Mutating a minibinder against a halobacterial endonuclease domain

The target was a PD(D/E)XK endonuclease domain-containing protein from Halobacteria: METHRKGELTEAVAIAELKRRGVPVVVPFGDSERYDLVAEASGSFYRLQVKTGLFDGETVEFRGYSVHTNSRGNVHDQYEEDVDYFLVYCHDLEAMYLVDEDDVASNMRLRVAEPDVEQPSINWAEDYEFDEQWPRPGAPARN

The starting design was a 69-residue minibinder: MNVKLKRPIRDLTRDEAVESAISLLRQVRQAVRDGAGPGAGRDAEVRFADGRVVPVAQALVELVDAARR

Folding the sequences together gives this model.
Amino acid sequence: METHRKGELTEAVAIAELKRRGVPVVVPFGDSERYDLVAEASGSFYRLQVKTGLFDGETVEFRGYSVHTNSRGNVHDQYEEDVDYFLVYCHDLEAMYLVDEDDVASNMRLRVAEPDVEQPSINWAEDYEFDEQWPRPGAPARN
Amino acid sequence: MNVKLKRPIRDLTRDEAVESAISLLRQVRQAVRDGAGPGAGRDAEVRFADGRVVPVAQALVELVDAARR
Repeated sequence: METHRKGELTEAVAIAELKRRGVPVVVPFGDSERYDLVAEASGSFYRLQVKTGLFDGETVEFRGYSVHTNSRGNVHDQYEEDVDYFLVYCHDLEAMYLVDEDDVASNMRLRVAEPDVEQPSINWAEDYEFDEQWPRPGAPARN
Repeated sequence: MNVKLKRPIRDLTRDEAVESAISLLRQVRQAVRDGAGPGAGRDAEVRFADGRVVPVAQALVELVDAARR
């Protein structure tokens, strides 16, 4: 599947998975917005950018930036103040993750398999699972 | 906005369900870009060949499920 079409499929899947969980979703009206979706939890609205997580057998990887080409070459635009979370979907694992935009500088790897050697810092995929991270209806609001 | 699916989802192959899901999302986003007013993408519905009408998000659930068979 072409990369552009895979990204579109990922967005469709993300909307379906949010709907399945009872999460209200809004598609933005302007096409100049830097995020794909707005989702509601407990009266708050969150700006989500959908990303395809690529699984290599050990980690799920996604980009925390967008790439576009202008007359001067490729440009990597950070999402910093335009996005609250990346909503990462991995087709190979049928898994959805929620990652705070502030945690991502460029590419990020969410580790699934134990590494061959001890590593001092690991972003474990299980710590970002959507169902564990997303505010549920009726949960107390917290910092 | 009304989008029509010409075939029942049960008759689609996995690849056809993928194509339908992508096409549906493209049409919703185009309607939003065309400025149909507040809620155009939220209130959009899909009419299936069997006459059933559901919101776009529910149609996507059904198409994604068909793509995963």

The site centered on a target helix running through R5 to R20, with a hydrophobic stretch (L9, A12, V13, I15, A16) bordered by charged side chains. The binder's first helix lay along target R5 to A12 and reached the loop bearing F29, while its second covered V13 to R20. All structures and effects described here were computed by a prediction model, not measured. Each variant was built on the best design so far, the parent sequence.

R29Q and L60W were evaluated together, and the prediction was strongly unfavorable. Binder R29 had formed a salt bridge with target E11, and binder L60 had rested against target I15. The variant could not be placed with confidence, so its contacts were unknown. Losing the charge or crowding the interface with an indole could each have been responsible.

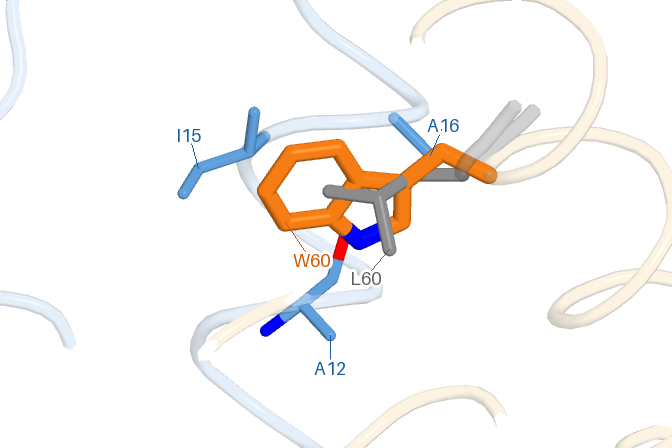
L60W with target A12, I15 and A16; in the close-ups, the old side chain is gray, the new one orange and the target's residues blue. Only one of the repeated predictions is pictured each time, with dashes for its possible hydrogen bonds; the discussion ignores those that don't recur across predictions.

My expectation from the model was that A57D would weaken binding. The alanine, on the second helix, had packed against target K19, and the aspartate kept that contact and added a salt bridge. The contacts did not explain the loss, though stripping water from a carboxylate can cost more than an ion pair returns.

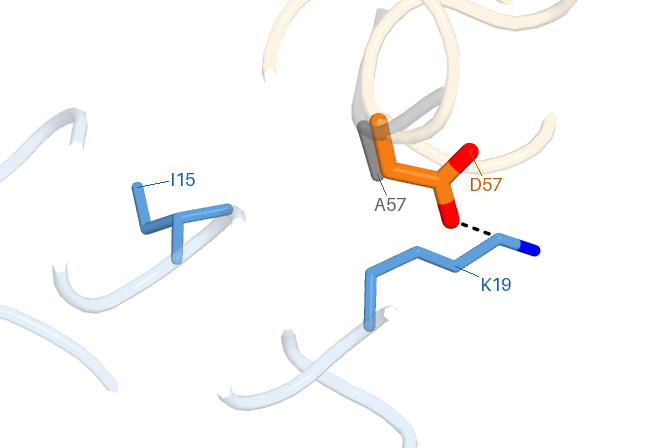
A57D with target I15 and K19.

The binder with P38W was a weaker predicted hit than the parent sequence. In the binder's loop, the proline had lain against target F29, whereas the tryptophan only grazed it. The larger ring apparently found no useful surface to cover.

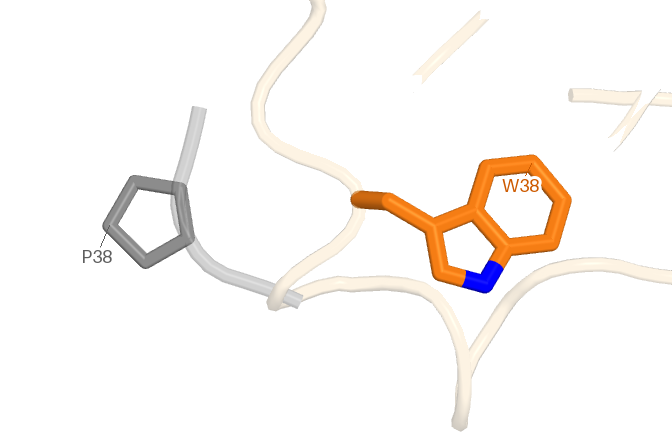
P38W, with the old binder laid onto the new pose and no target residue close enough to draw.

With A21L and V64A, the binder was predicted to bind about as strongly as the parent sequence. L21 made proper contact with target A12, which the alanine had only brushed, but A64 largely let go of target V13 and A16. The second helix also traded contacts, losing some with target I15 and K19 and gaining others with R20 and E94. Gains and losses may have canceled, and neither mutation was kept.

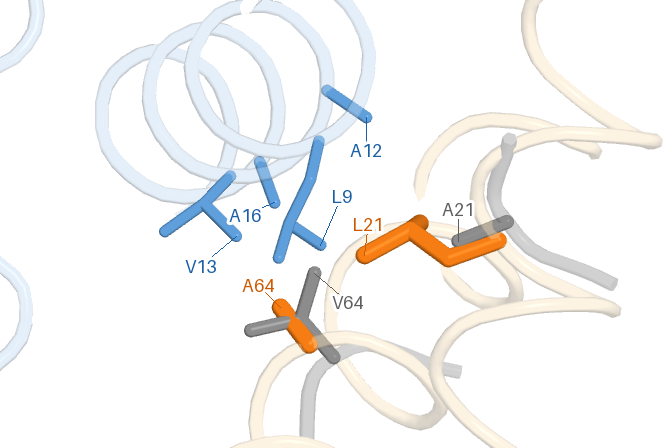
V64A and A21L with target L9, A12, V13 and A16.

Incorporating I22M and L25Y, both on the first helix, sharply reduced predicted affinity. M22 still touched target R5, E8 and L9. Y25 kept the leucine's contacts with target E11 and A12, added a hydrogen bond to E11 and reached I15. Binder R29 gained a salt bridge to target D31, while binder R26 and P38 lost packing against target E8 and F29, respectively. These modest shifts hardly accounted for so large a drop.

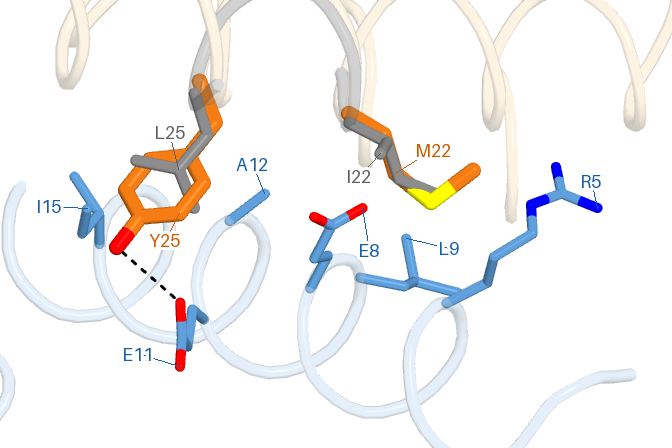
L25Y and I22M with target R5, E8, L9, E11, A12 and I15.

For I22Q with R42H, the computed verdict was strongly unfavorable. Binder Q22 retained target E8 but lost R5 and L9, while loop position 42 scarcely met the target with either side chain. I suspected the polar amide, a poor partner for a leucine, although the pair was never separated.

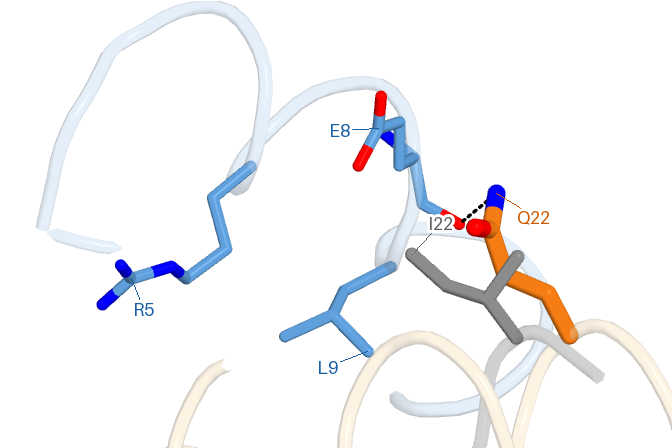
I22Q with target R5, E8 and L9.

Going by the model, L60I with D65Y would greatly weaken binding. No reliable pose emerged. The mutations put a beta-branched residue where binder L60 had met target I15, and removed the carboxylate that had paired with target R20. Either could have unsettled the second helix.

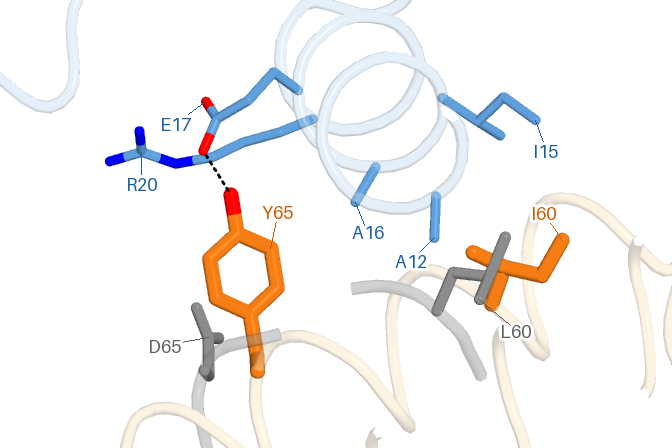
D65Y and L60I with target A12, I15, A16, E17 and R20.

The binder carrying A17L and S20L came out as a stronger predicted hit and became the parent sequence. Neither first-helix position touched the target consistently, before or after. Elsewhere, binder L60 spread onto target A12 and A16, and binder R68 reached target E94, while binder I22 and R26 lost packing against target R5 and E8, respectively. I inferred an indirect effect, perhaps a steadier helix, since leucine favors helices more than serine does.

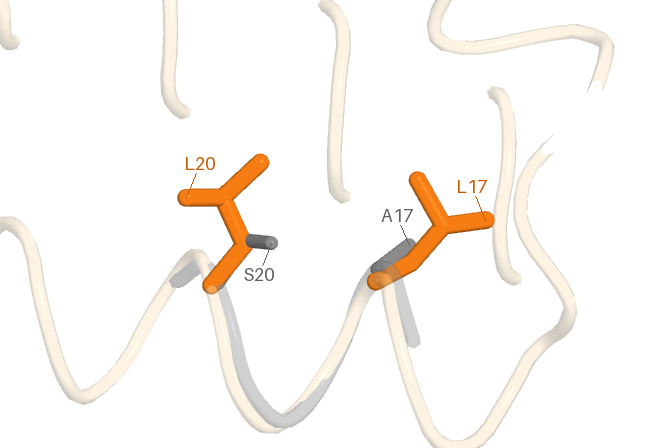
A17L and S20L, with no target residue close enough to draw.

With E19R and R26H, modeled binding was far weaker than for the new parent sequence. Binder E19 had paired with target R5, and binder R26 with target E8, despite also lying near the positive R5. Neither replacement held a lasting contact, and packing against target F29 and D31 disappeared too. Losing both ion pairs plausibly loosened the first helix.

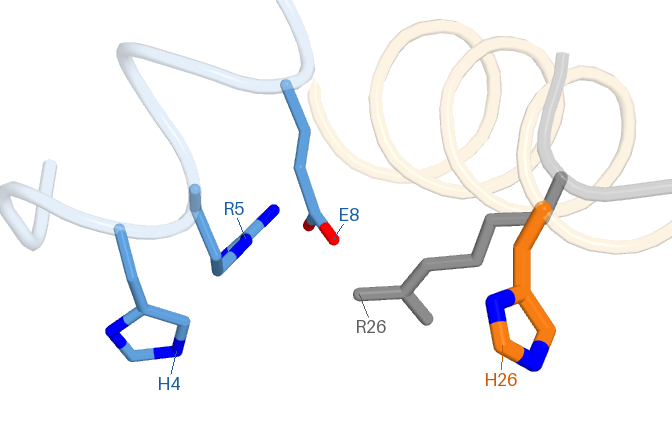
R26H with target H4, R5 and E8.

Incorporating L25M and L60F lowered computed affinity steeply. Binder M25 kept target E11 but left A12, while binder F60 touched the same A12, I15 and A16 as the leucine. Touching the same residues need not mean fitting them as well, but the contacts could not tell me which mutation did the damage.

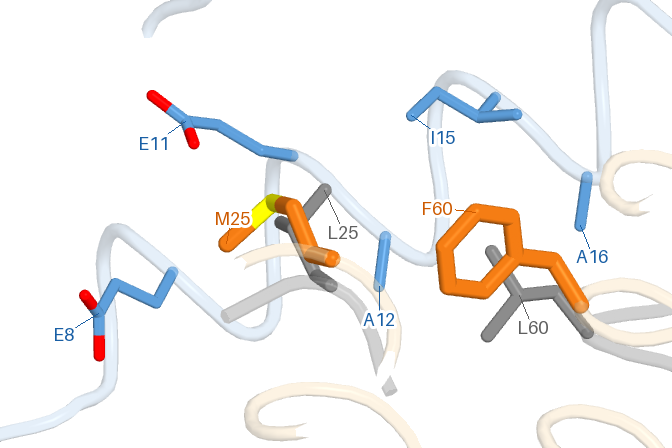
L25M and L60F with target E8, E11, A12, I15 and A16.

Q58K was evaluated alone, and the predicted effect was unfavorable. Both side chains sat on the second helix at the very edge of contact with target K19. Binder I22 regained target R5, and binder R33 lost target D31. Repulsion between the lysines was a possible cause, though the contacts did not establish it.

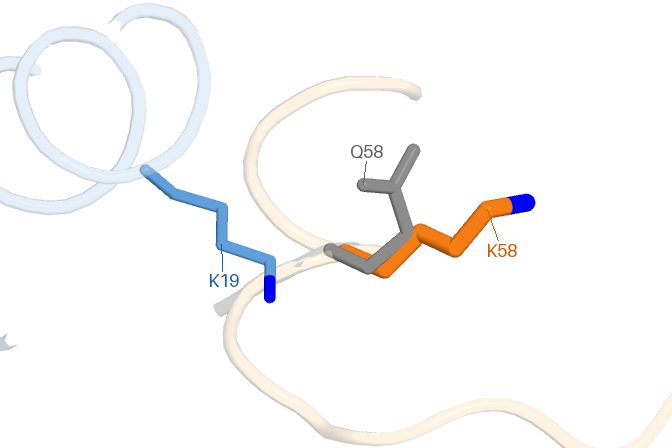
Q58K with target K19.

The model led me to expect much weaker binding from E19R with L25K. Binder K25 formed salt bridges with target E8 and E11, but binder R19 now faced target R5 with a like charge, and binder L60 lost target A12. The new ion pairs evidently did not compensate for the charge reversal, or perhaps for placing a lysine over the nonpolar A12.

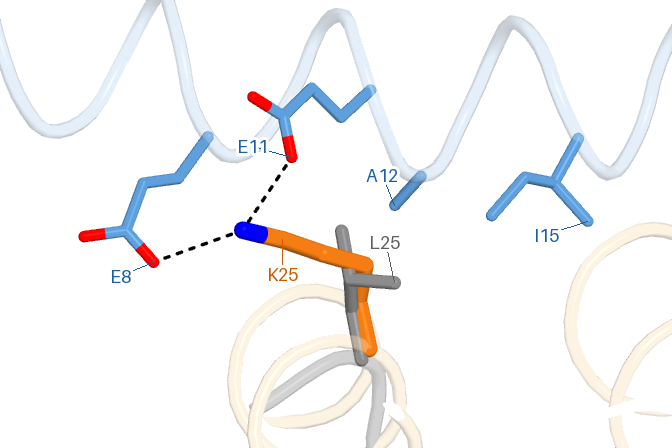
L25K with target E8, E11, A12 and I15.

The binder with I22F and R29Q was a far weaker predicted hit, with no trustworthy pose. Binder I22 had fitted against target E8 and L9, where a phenyl ring may have been too bulky. R29Q again removed the charge facing target E11. Both variants containing it had lost their pose, which was suggestive, although each carried a second mutation.

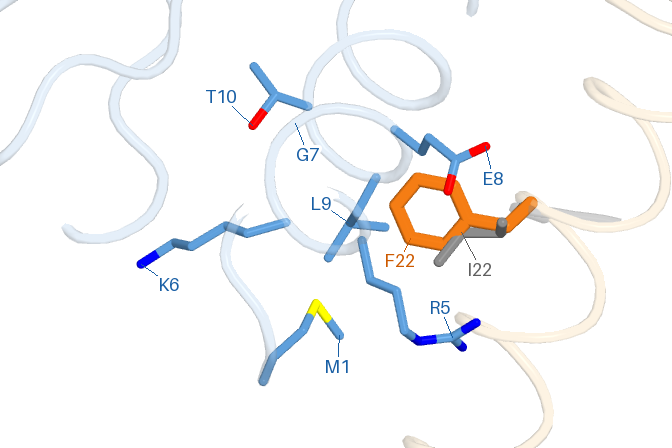
I22F, with the variant laid onto the earlier design's pose, beside target R5, E8, L9 and their neighbors.

With E19Q and R26F, the binder was computed to bind much more weakly than the parent sequence, and its position was again uncertain. These neutral side chains could not replace the salt bridges to target R5 and E8, consistent with that end of the site needing complementary charges.

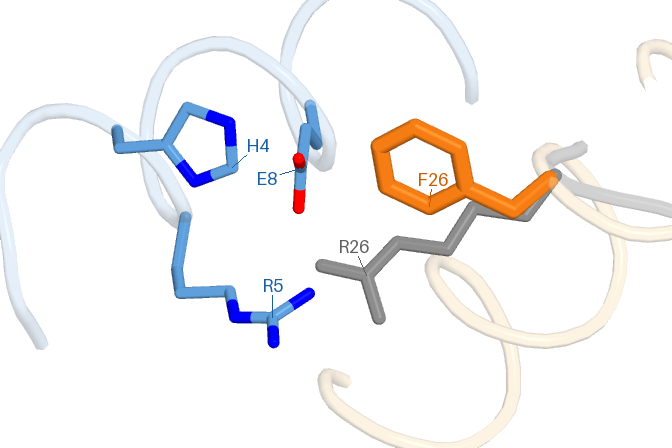
R26F with target H4, R5 and E8.

Incorporating L25Y alone left predicted affinity essentially unchanged, and it was not kept. The tyrosine covered target E8, E11, A12 and I15 and hydrogen-bonded to E11, but binder R29 lost its salt bridge to that glutamate, and binder V64 lost target A16. It looked like an even trade. It also cast suspicion on I22M in the earlier pairing, although the parent sequence had since changed.

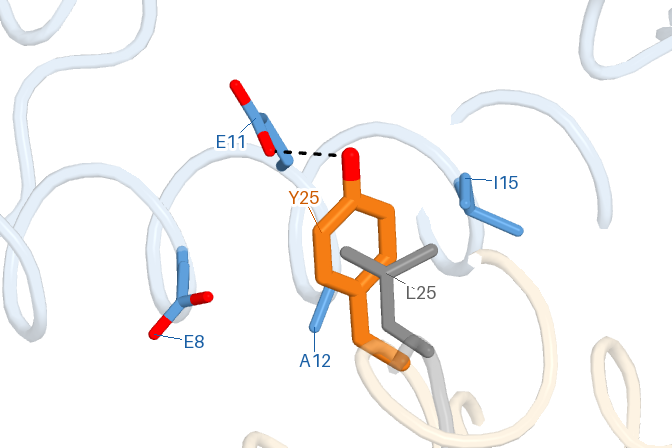
L25Y with target E8, E11, A12 and I15.

For L25M with R26K, the model's call was unfavorable. Binder M25 exchanged target E11 for I15 while keeping A12, and binder K26 preserved both the salt bridge to target E8 and the proximity to R5. Both replacements are flexible and may have been less well seated, but the contacts offered no clear explanation.

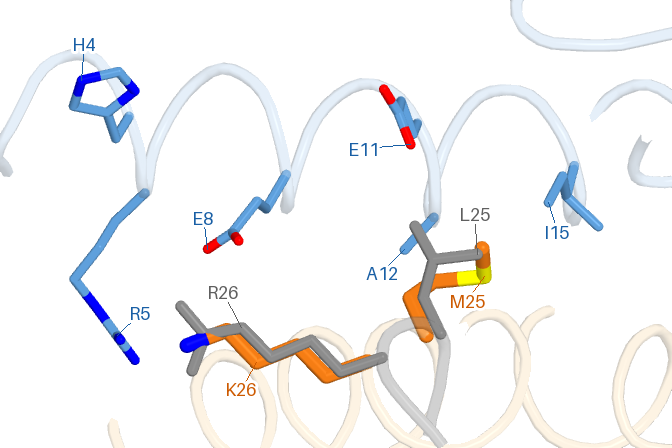
L25M and R26K with target H4, R5, E8, E11, A12 and I15.

My reading of the prediction was that L25V would strengthen binding, and it entered the parent sequence. The valine gave up target E11 and sat against A12 and I15. Binder R29 kept its salt bridge while gaining contact with target V27 and a hydrogen bond to the backbone of target D36. Tyrosine and methionine had also reached I15, so I inferred that compactness mattered, possibly by leaving the arginine room.

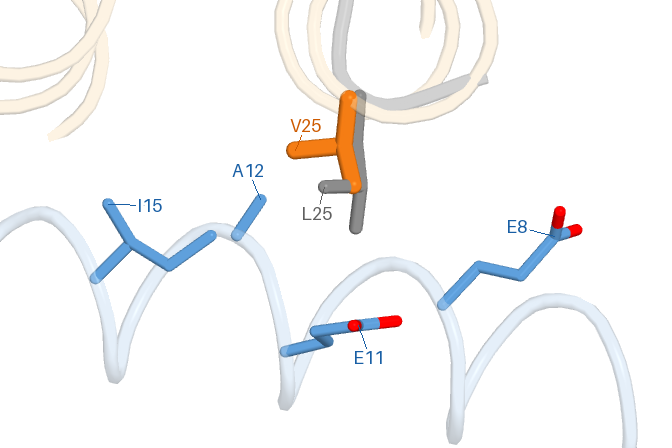
L25V with target E8, E11, A12 and I15.

The binder with P38E and G41L was a stronger predicted hit, and both loop mutations were carried forward. By then P38 only skimmed target V27 and F29, and E38 likewise skimmed target V26 and V27. Glycine had made no persistent contact, but L41 settled against target I15 and the target's own V25. That added hydrophobic packing was the likelier source of the gain, though neither mutation was tested alone.

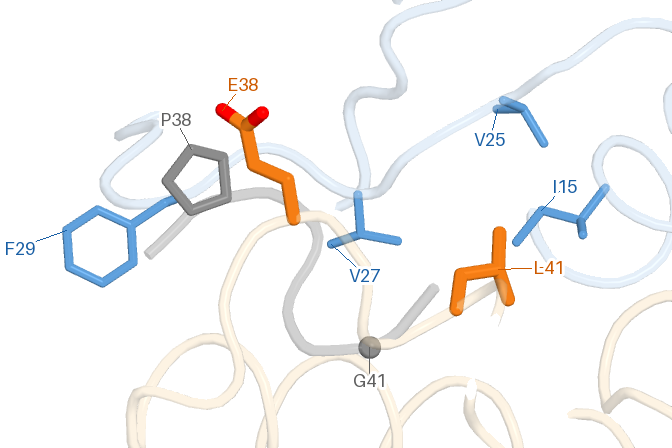
P38E and G41L with target I15, V25, V27 and F29.

With V18I, the binder was predicted to bind as strongly as the parent sequence, so the valine stayed. The isoleucine, on the first helix, kept target L9 and also reached M1. Touching the target's chain end, often a mobile region, apparently added little.

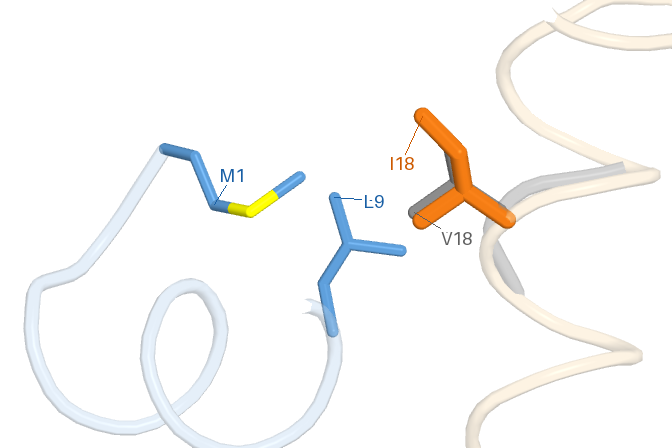
V18I with target M1 and L9.

The best design carried A17L, S20L, L25V, P38E and G41L. Its interface was modeled with confidence, and its predicted binding was far better than the starting design's.

Its sequence was: MNVKLKRPIRDLTRDELVELAISLVRQVRQAVRDGAGEGALRDAEVRFADGRVVPVAQALVELVDAARR

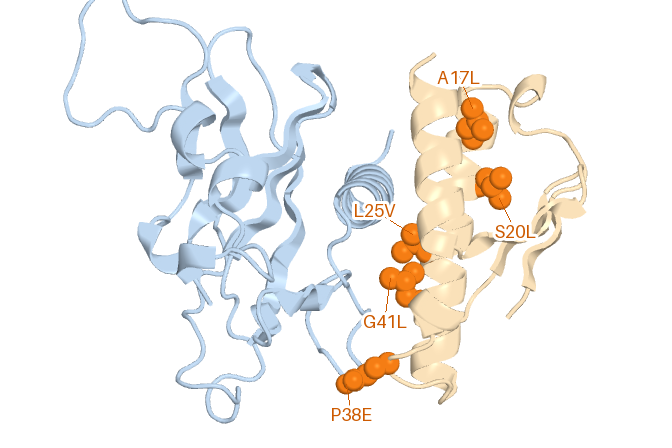
The final complex, with the target pale blue, the binder pale orange and the side chains that differ from the start as orange spheres.

Taken together, the predictions favored an aliphatic center: binder V18 and I22 on target L9, a compact valine at binder position 25 on target A12 and I15, and binder L60, V61 and V64 across target V13 to K19. Binder L41 extended this surface to target V25, and binder V28 and V32 covered target V27, with V32 also on F29. Leucines at binder positions 17 and 20 helped as a pair, seemingly indirectly.

Around that center, the favored design matched charges, with binder E19, R26, R29, D65 and R68 facing target R5, E8, E11, R20 and E17, respectively, and R68 also engaging target Y89 and E94. The predictions disfavored tryptophan at binder position 38 and added charge near target K19, at binder positions 57 and 58. Variants that replaced binder I22 or L60, or removed or reversed the charges at 19, 26, 29 or 65, all fared much worse, though always as double mutations. An extra salt bridge or a larger contact area was not by itself enough to improve predicted binding.